The target was a transposase IS200-like domain-containing protein.

Target sequence: MEYTSNHNIVYSCKYHVVWCPKYRRRVLTSEVEERLQAILREVAEERQADIIELEVMPDHVHLLVEVDPQFGIHRLVRLMKGRSSHHLREEFPWLKKRLPTLWTNSYFVSTVGGAPLAVIKQYIENQKNV

Starting nanobody, numbered sequentially along the chain: QVQLQESGGGLVQAGGSLRLSCAASERPDSIMSVGWFRQAPGREREFLAQILLIADLTYYAESVKDRTTISRDNAKNTVYLEMNNLNADDTGIYFCAAQPADDDNGGGEFGYWGQGTQVTVSS

A model of the two together, with the target as the first chain:
Amino acid sequence: MEYTSNHNIVYSCKYHVVWCPKYRRRVLTSEVEERLQAILREVAEERQADIIELEVMPDHVHLLVEVDPQFGIHRLVRLMKGRSSHHLREEFPWLKKRLPTLWTNSYFVSTVGGAPLAVIKQYIENQKNV
Amino acid sequence: QVQLQESGGGLVQAGGSLRLSCAASERPDSIMSVGWFRQAPGREREFLAQILLIADLTYYAESVKDRTTISRDNAKNTVYLEMNNLNADDTGIYFCAAQPADDDNGGGEFGYWGQGTQVTVSS
Repeated sequence: MEYTSNHNIVYSCKYHVVWCPKYRRRVLTSEVEERLQAILREVAEERQADIIELEVMPDHVHLLVEVDPQFGIHRLVRLMKGRSSHHLREEFPWLKKRLPTLWTNSYFVSTVGGAPLAVIKQYIENQKNV
Repeated sequence: QVQLQESGGGLVQAGGSLRLSCAASERPDSIMSVGWFRQAPGREREFLAQILLIADLTYYAESVKDRTTISRDNAKNTVYLEMNNLNADDTGIYFCAAQPADDDNGGGEFGYWGQGTQVTVSS
């Protein structure tokens, strides 16, 4: 049982993720910050993703997370952003008045110790056109 | 839309250094990250470095990390690439590219590219 939880080298699936509110507005403070952290940790627990580090700055979210590669980092991030946008805008209605959407549609993802995921995706796309 | 213009290319002696500039037409808060790439004749485009403007984080290709620096000047909306100890394999067209914070394509990719600037390393 313990032997499966300690295959960090085998996983090489730790991701460094950053995203921000629409227009990079500084809305992630006080009660919004506290609820955001709770929501993100709930999503991670439901998907058995391991949050290694989570920092919420007023204008961006900084996440270091390990996730099952079959579920995938993109699906996890979209679930986190979607659920948090829904609940936060419901619980803090002033967010709806301030922003047309809570988050931008982009996010940054990089593998720990490797090239950023956007760069890897661009490289793969270029290979298809040879 | 975001327009990018590279400058600083040209002829450089082997063992020398380059400093390239990437000027952006939009404010920094509309851009999530800027990357530098290069392409030698007959070869595929190669990632060199990326700076994440939101968190002020930098990432480098392993092959060049020990001689390459990416940086920014927010007041000038400009990102820089410095590379030292150049050799003939560094000859090519150098491009900057931007990953916008929002786009119609769902994000996550470098959607805007500069025209490129030629760097030629002579012996």

All structures here were generated by a model, and every effect on binding was predicted by scoring those interfaces, not measured.

## Trial 1: P100Y and D102L

The binder's CDR3 received P100Y and D102L, and the pair came out far behind the starting design in the prediction. The backbone of P100 had hydrogen-bonded to target S106. D102 had formed a salt bridge with target K22, rested against T104 and N105, and bonded to the N105 backbone. The variant could not be placed reliably. Losing the charge pair or proline's rigidity might explain that, but their effects could not be separated.

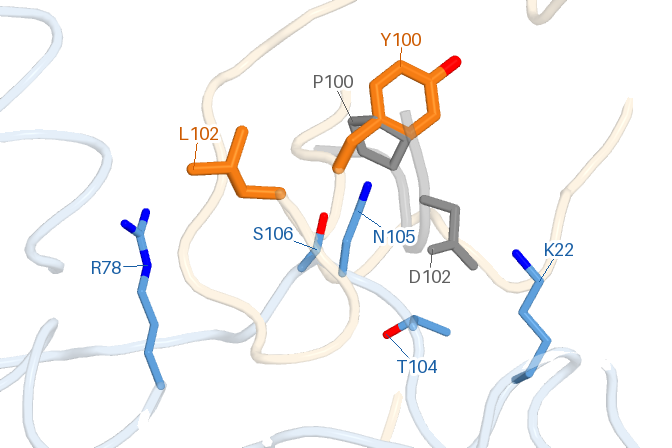
P100Y and D102L near target K22, T104, N105 and S106, with old side chains gray, new ones orange and target residues blue. Dashes in these pictures mark polar contacts in a single prediction; only those that persist from model to model count as bonds in the text.

## Trial 2: G106A and G107I

With G106A and G107I in CDR3, the modelled interface deteriorated. The glycines had only grazed the target around N105 and S106, and neither replacement kept a consistent contact. Binder A101 and D103 also lost hydrogen bonds to that stretch. Glycine permits backbone shapes that other residues resist, so the loop may have needed that freedom.

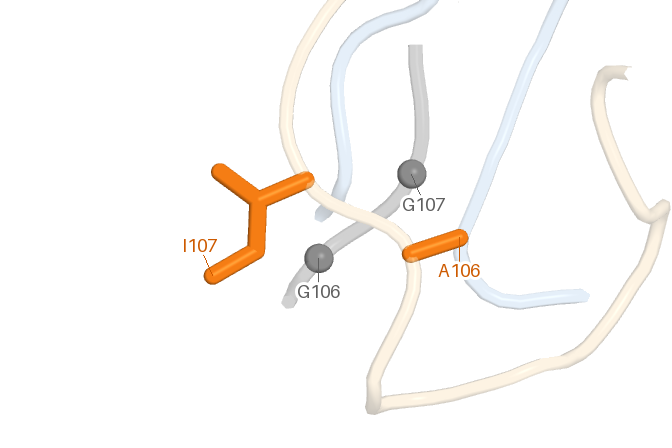
The binder substitutions G106A and G107I.

## Trial 3: I54V

The CDR2 substitution I54V was predicted to be tolerated, with little change in standing. Isoleucine had nestled against target C20, R24 and H60, with its backbone bonded to R24. Valine, one carbon smaller, kept only the packing against R24 and H60, which apparently sufficed. The starting design remained the current lead.

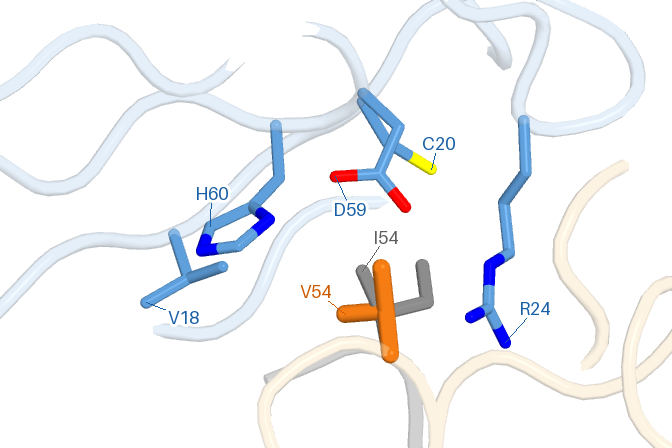
I54V beside target C20, R24 and H60.

## Trial 4: I54R and D103T

Combining I54R in CDR2 with D103T in CDR3 was far inferior by the score, and no dependable binding arrangement emerged. Arginine put a long, positive side chain where a compact hydrophobic one had met target R24, plausibly causing crowding and repulsion. However, D103 had bonded through its backbone to target N105, so its replacement may also have mattered.

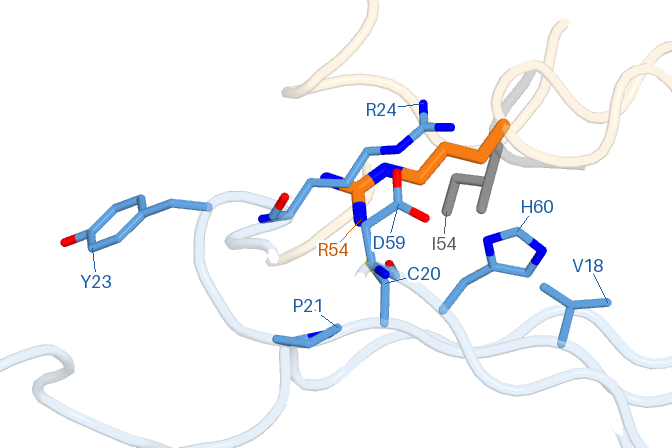
I54R near target C20, R24, D59 and H60.

## Trial 5: D102N and F110L

D102N and F110L, both in CDR3, came out behind in the prediction. Asparagine still hydrogen-bonded to target K22, but lacked aspartate's salt bridge and its contacts with T104 and N105. Position 110 had no lasting contact as either residue. The lost charge was the likelier cause, although F110L could have affected the loop's shape.

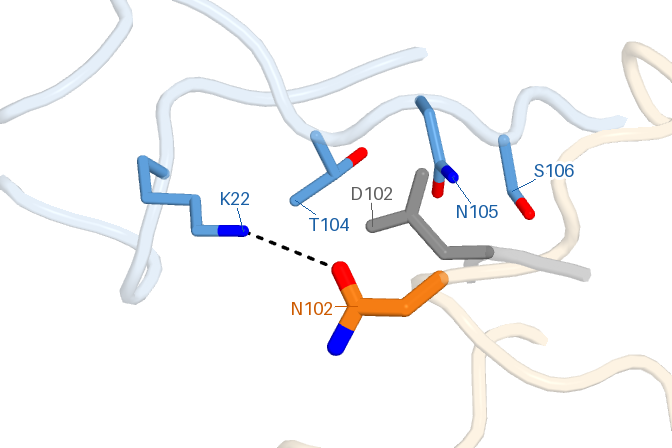
D102N beside target K22, T104 and N105.

## Trial 6: Y59F

Y59F in CDR2 left the score about level and was not kept. Removing the hydroxyl removed a hydrogen bond to target H16, which binder L57 also stopped touching. The ring still lay against target F108 and S110 and now reached P116, suggesting that aromatic packing mattered more than the bond.

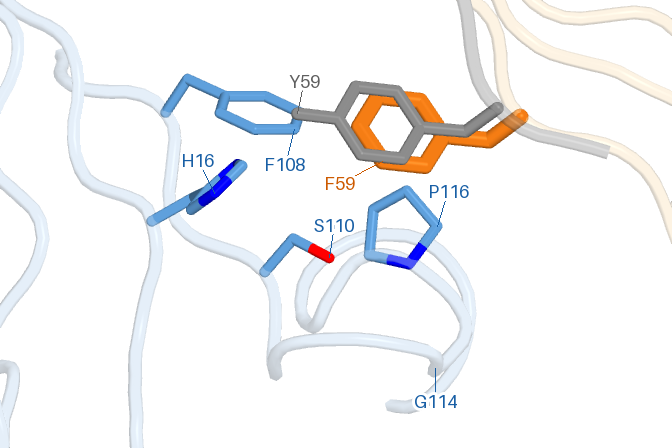
Y59F among target H16, F108, S110 and P116.

## Trial 7: Q99Y and A101P

The CDR3 pair Q99Y and A101P was predicted to be severely damaging. Q99 had hydrogen-bonded to the backbone of target Y107, while the A101 backbone had bonded to target T104 and S106. The model found no trustworthy placement for the variant. Proline lacks a backbone NH and tyrosine lacks glutamine's amide, so either could have broken this network.

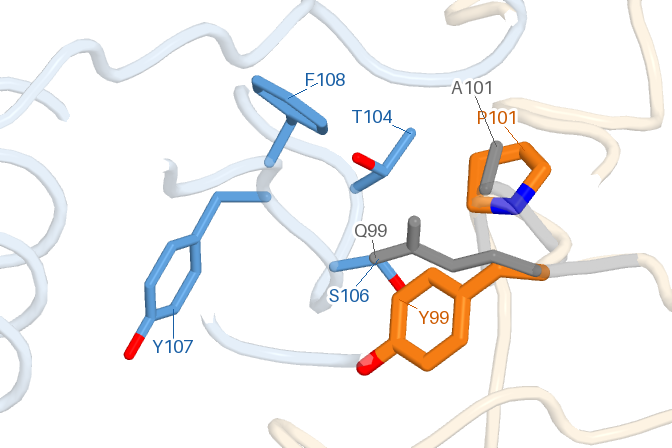
Q99Y and A101P near target T104, S106 and Y107.

## Trial 8: M32F

When CDR1 took M32F, the modelled interface improved, and the variant became the current lead. Methionine had rested on target S106, Y107 and F108. Phenylalanine kept all three and added C20, probably filling this largely hydrophobic patch more completely. Binder P28 and A101 gained backbone bonds to target R24 and N105, respectively. Binder I54 traded target C20 for D59, while L57's contact and Y59's hydrogen bond with target H16 disappeared.

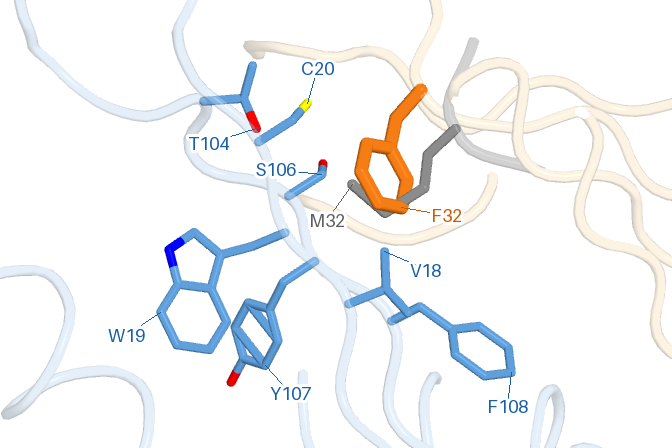
M32F among target C20, S106, Y107 and F108.

## Trial 9: L53F and I54V

L53F and I54V together in CDR2 were superior by the score, and both were carried forward. Position 53 only brushed target R24, before and after. Valine retained isoleucine's contacts with target R24, D59 and H60 and added C20, while binder D102 lost touch with target T104. I54V had been neutral earlier, so the gain could have come from F53, from the pairing, or from valine fitting better once F32 was present.

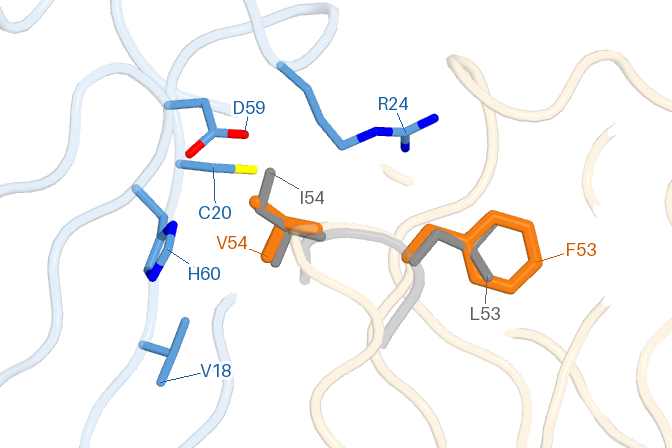
L53F and I54V near target C20, R24, D59 and H60.

## Trial 10: F32V and L52I

F32V in CDR1 with L52I in CDR2 fell far behind the current lead in the prediction. The binder adopted a different orientation. Of phenylalanine's contacts, valine kept only target F108, and isoleucine likewise kept F108 but lost leucine's contact with V18. Both replacements branch close to the backbone and may have been unable to cover the same surface.

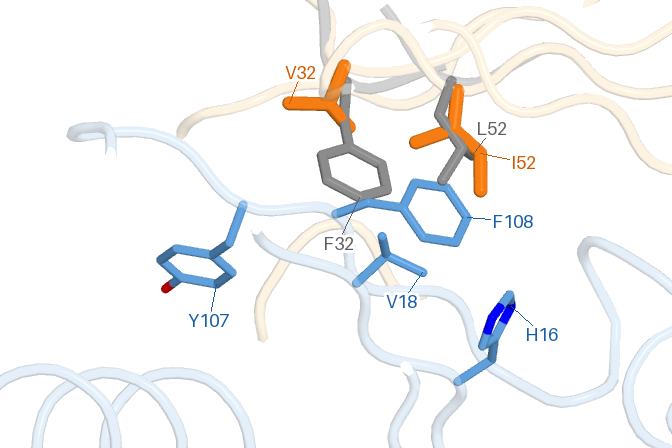
F32V and L52I near target V18, Y107 and F108.

## Trial 11: F32M

Restoring methionine with F32M was predicted to be damaging. It touched target V18, Y107 and F108, but gave up the ring's contacts with C20 and S106. Elsewhere, gains and losses were mixed, with binder A101 losing its backbone bond to target N105. Phenylalanine had now outperformed methionine in two backgrounds, supporting the value of a broad, rigid ring here.

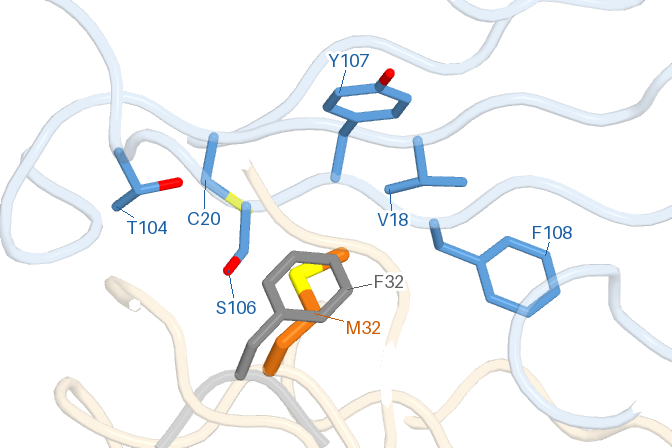
F32M among target V18, C20, S106, Y107 and F108.

## Trial 12: A55P and G108S

With A55P in CDR2 and G108S in CDR3, the modelled interface deteriorated sharply. Alanine had just skimmed target H60, whereas proline pressed against H60 and H62. Position 108 stayed at the fringe of target Y107. The binder shifted, and its V54 lost target C20 and D59. Proline may have reshaped CDR2, giving up established packing for its new contacts.

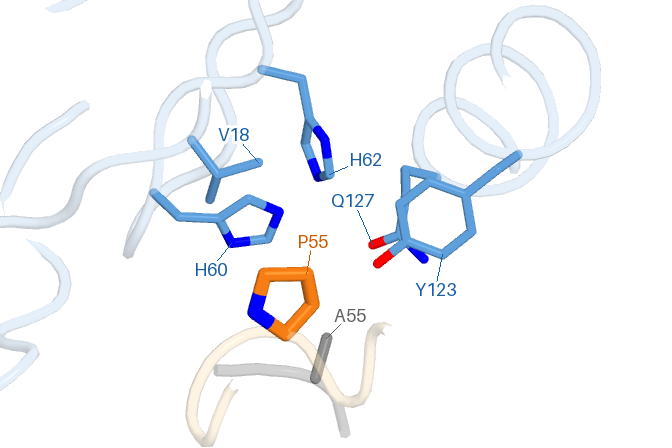
A55P beside target H60 and H62.

## Trial 13: L57N and F110Y

L57N in CDR2 and F110Y in CDR3 proved far inferior by the score. Leucine had lightly touched target V18 and H60, asparagine held no contact, and position 110 remained uninvolved. The binder moved, losing the bond from its I31 backbone to target R24 and some CDR2 packing. The substituted residues' own contacts did little to explain so large a decline.

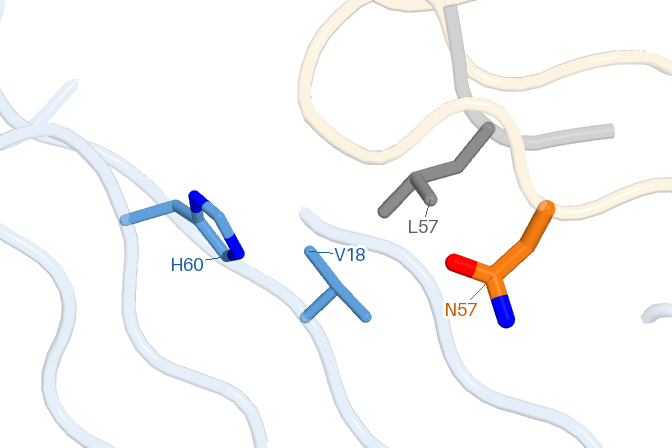
L57N near target V18 and H60.

## Trial 14: D29Q and G108S

D29Q in CDR1 with G108S in CDR3 came out ahead in the prediction and became the current lead. Aspartate had packed against target Y23, while glutamine only grazed Y23 and R24. Serine hydrogen-bonded to target H74 and settled against Y107, which glycine had scarcely reached. Binder G107 also gained backbone bonds to target S106 and Y107. These contacts offered a plausible explanation, but serine had not made them alongside A55P, so its benefit probably depended on context, and D29Q may have contributed.

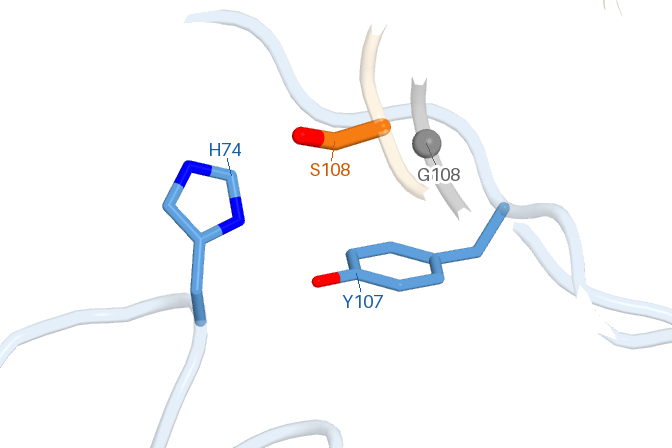
G108S beside target H74 and Y107.

## Trial 15: I31K

I31K in CDR1 was predicted to be highly damaging and was discarded. The I31 backbone had hydrogen-bonded to target R24, and the lysine variant had no reliable placement. Lysine could in principle make the same bond, so the side chain was the likely problem, perhaps bringing positive charge too near target K22 and R24 or unsettling the binder's loop.

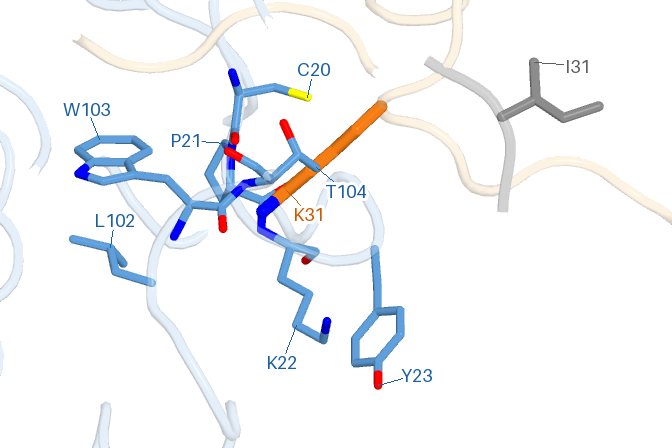
I31K near target C20, K22, Y23 and W103.

## What the predictions favor

The best design came from trial 14 and carried D29Q, M32F, L53F, I54V and G108S. It was far superior to the start by the score, with a confidently modelled interface.

Final sequence: QVQLQESGGGLVQAGGSLRLSCAASERPQSIFSVGWFRQAPGREREFLAQILFVADLTYYAESVKDRTTISRDNAKNTVYLEMNNLNADDTGIYFCAAQPADDDNGGSEFGYWGQGTQVTVSS

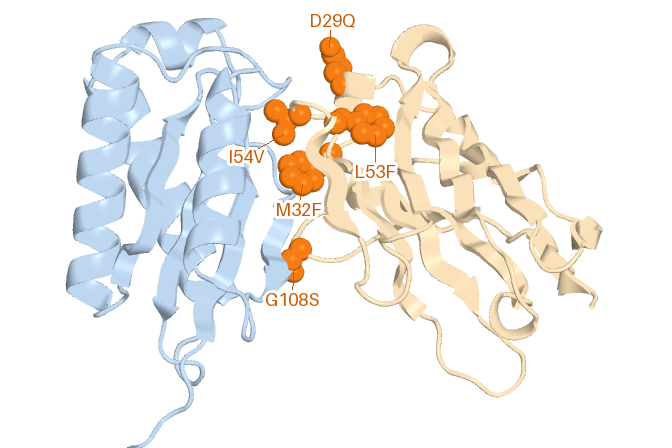
The final complex, with the target pale blue, the binder pale orange and the side chains that differ from the start as orange spheres.

The predictions favor hydrophobic coverage of the target's strand surface. Phenylalanine at binder position 32 had the clearest support, spanning target W19, C20 and S106 through F108. Leucine at 52 and an aromatic ring at 59 extended that coverage to target V18 and H16. Position 54 suited a compact hydrophobic residue against target C20, R24, D59 and H60.

They also favor a CDR3 that hydrogen-bonds along target residues 104 to 107. That means retaining binder Q99 through D103, including the negative D102 opposite target K22, and keeping glycines at 106 and 107. A small polar serine at 108 can then reach target H74.

The main thing to avoid is positive charge at binder position 31, and probably at 54, near the target's basic loop. Proline at 55 or 101, a small residue at 32 and a polar one at 57 also warrant caution, although each was tested only alongside another substitution.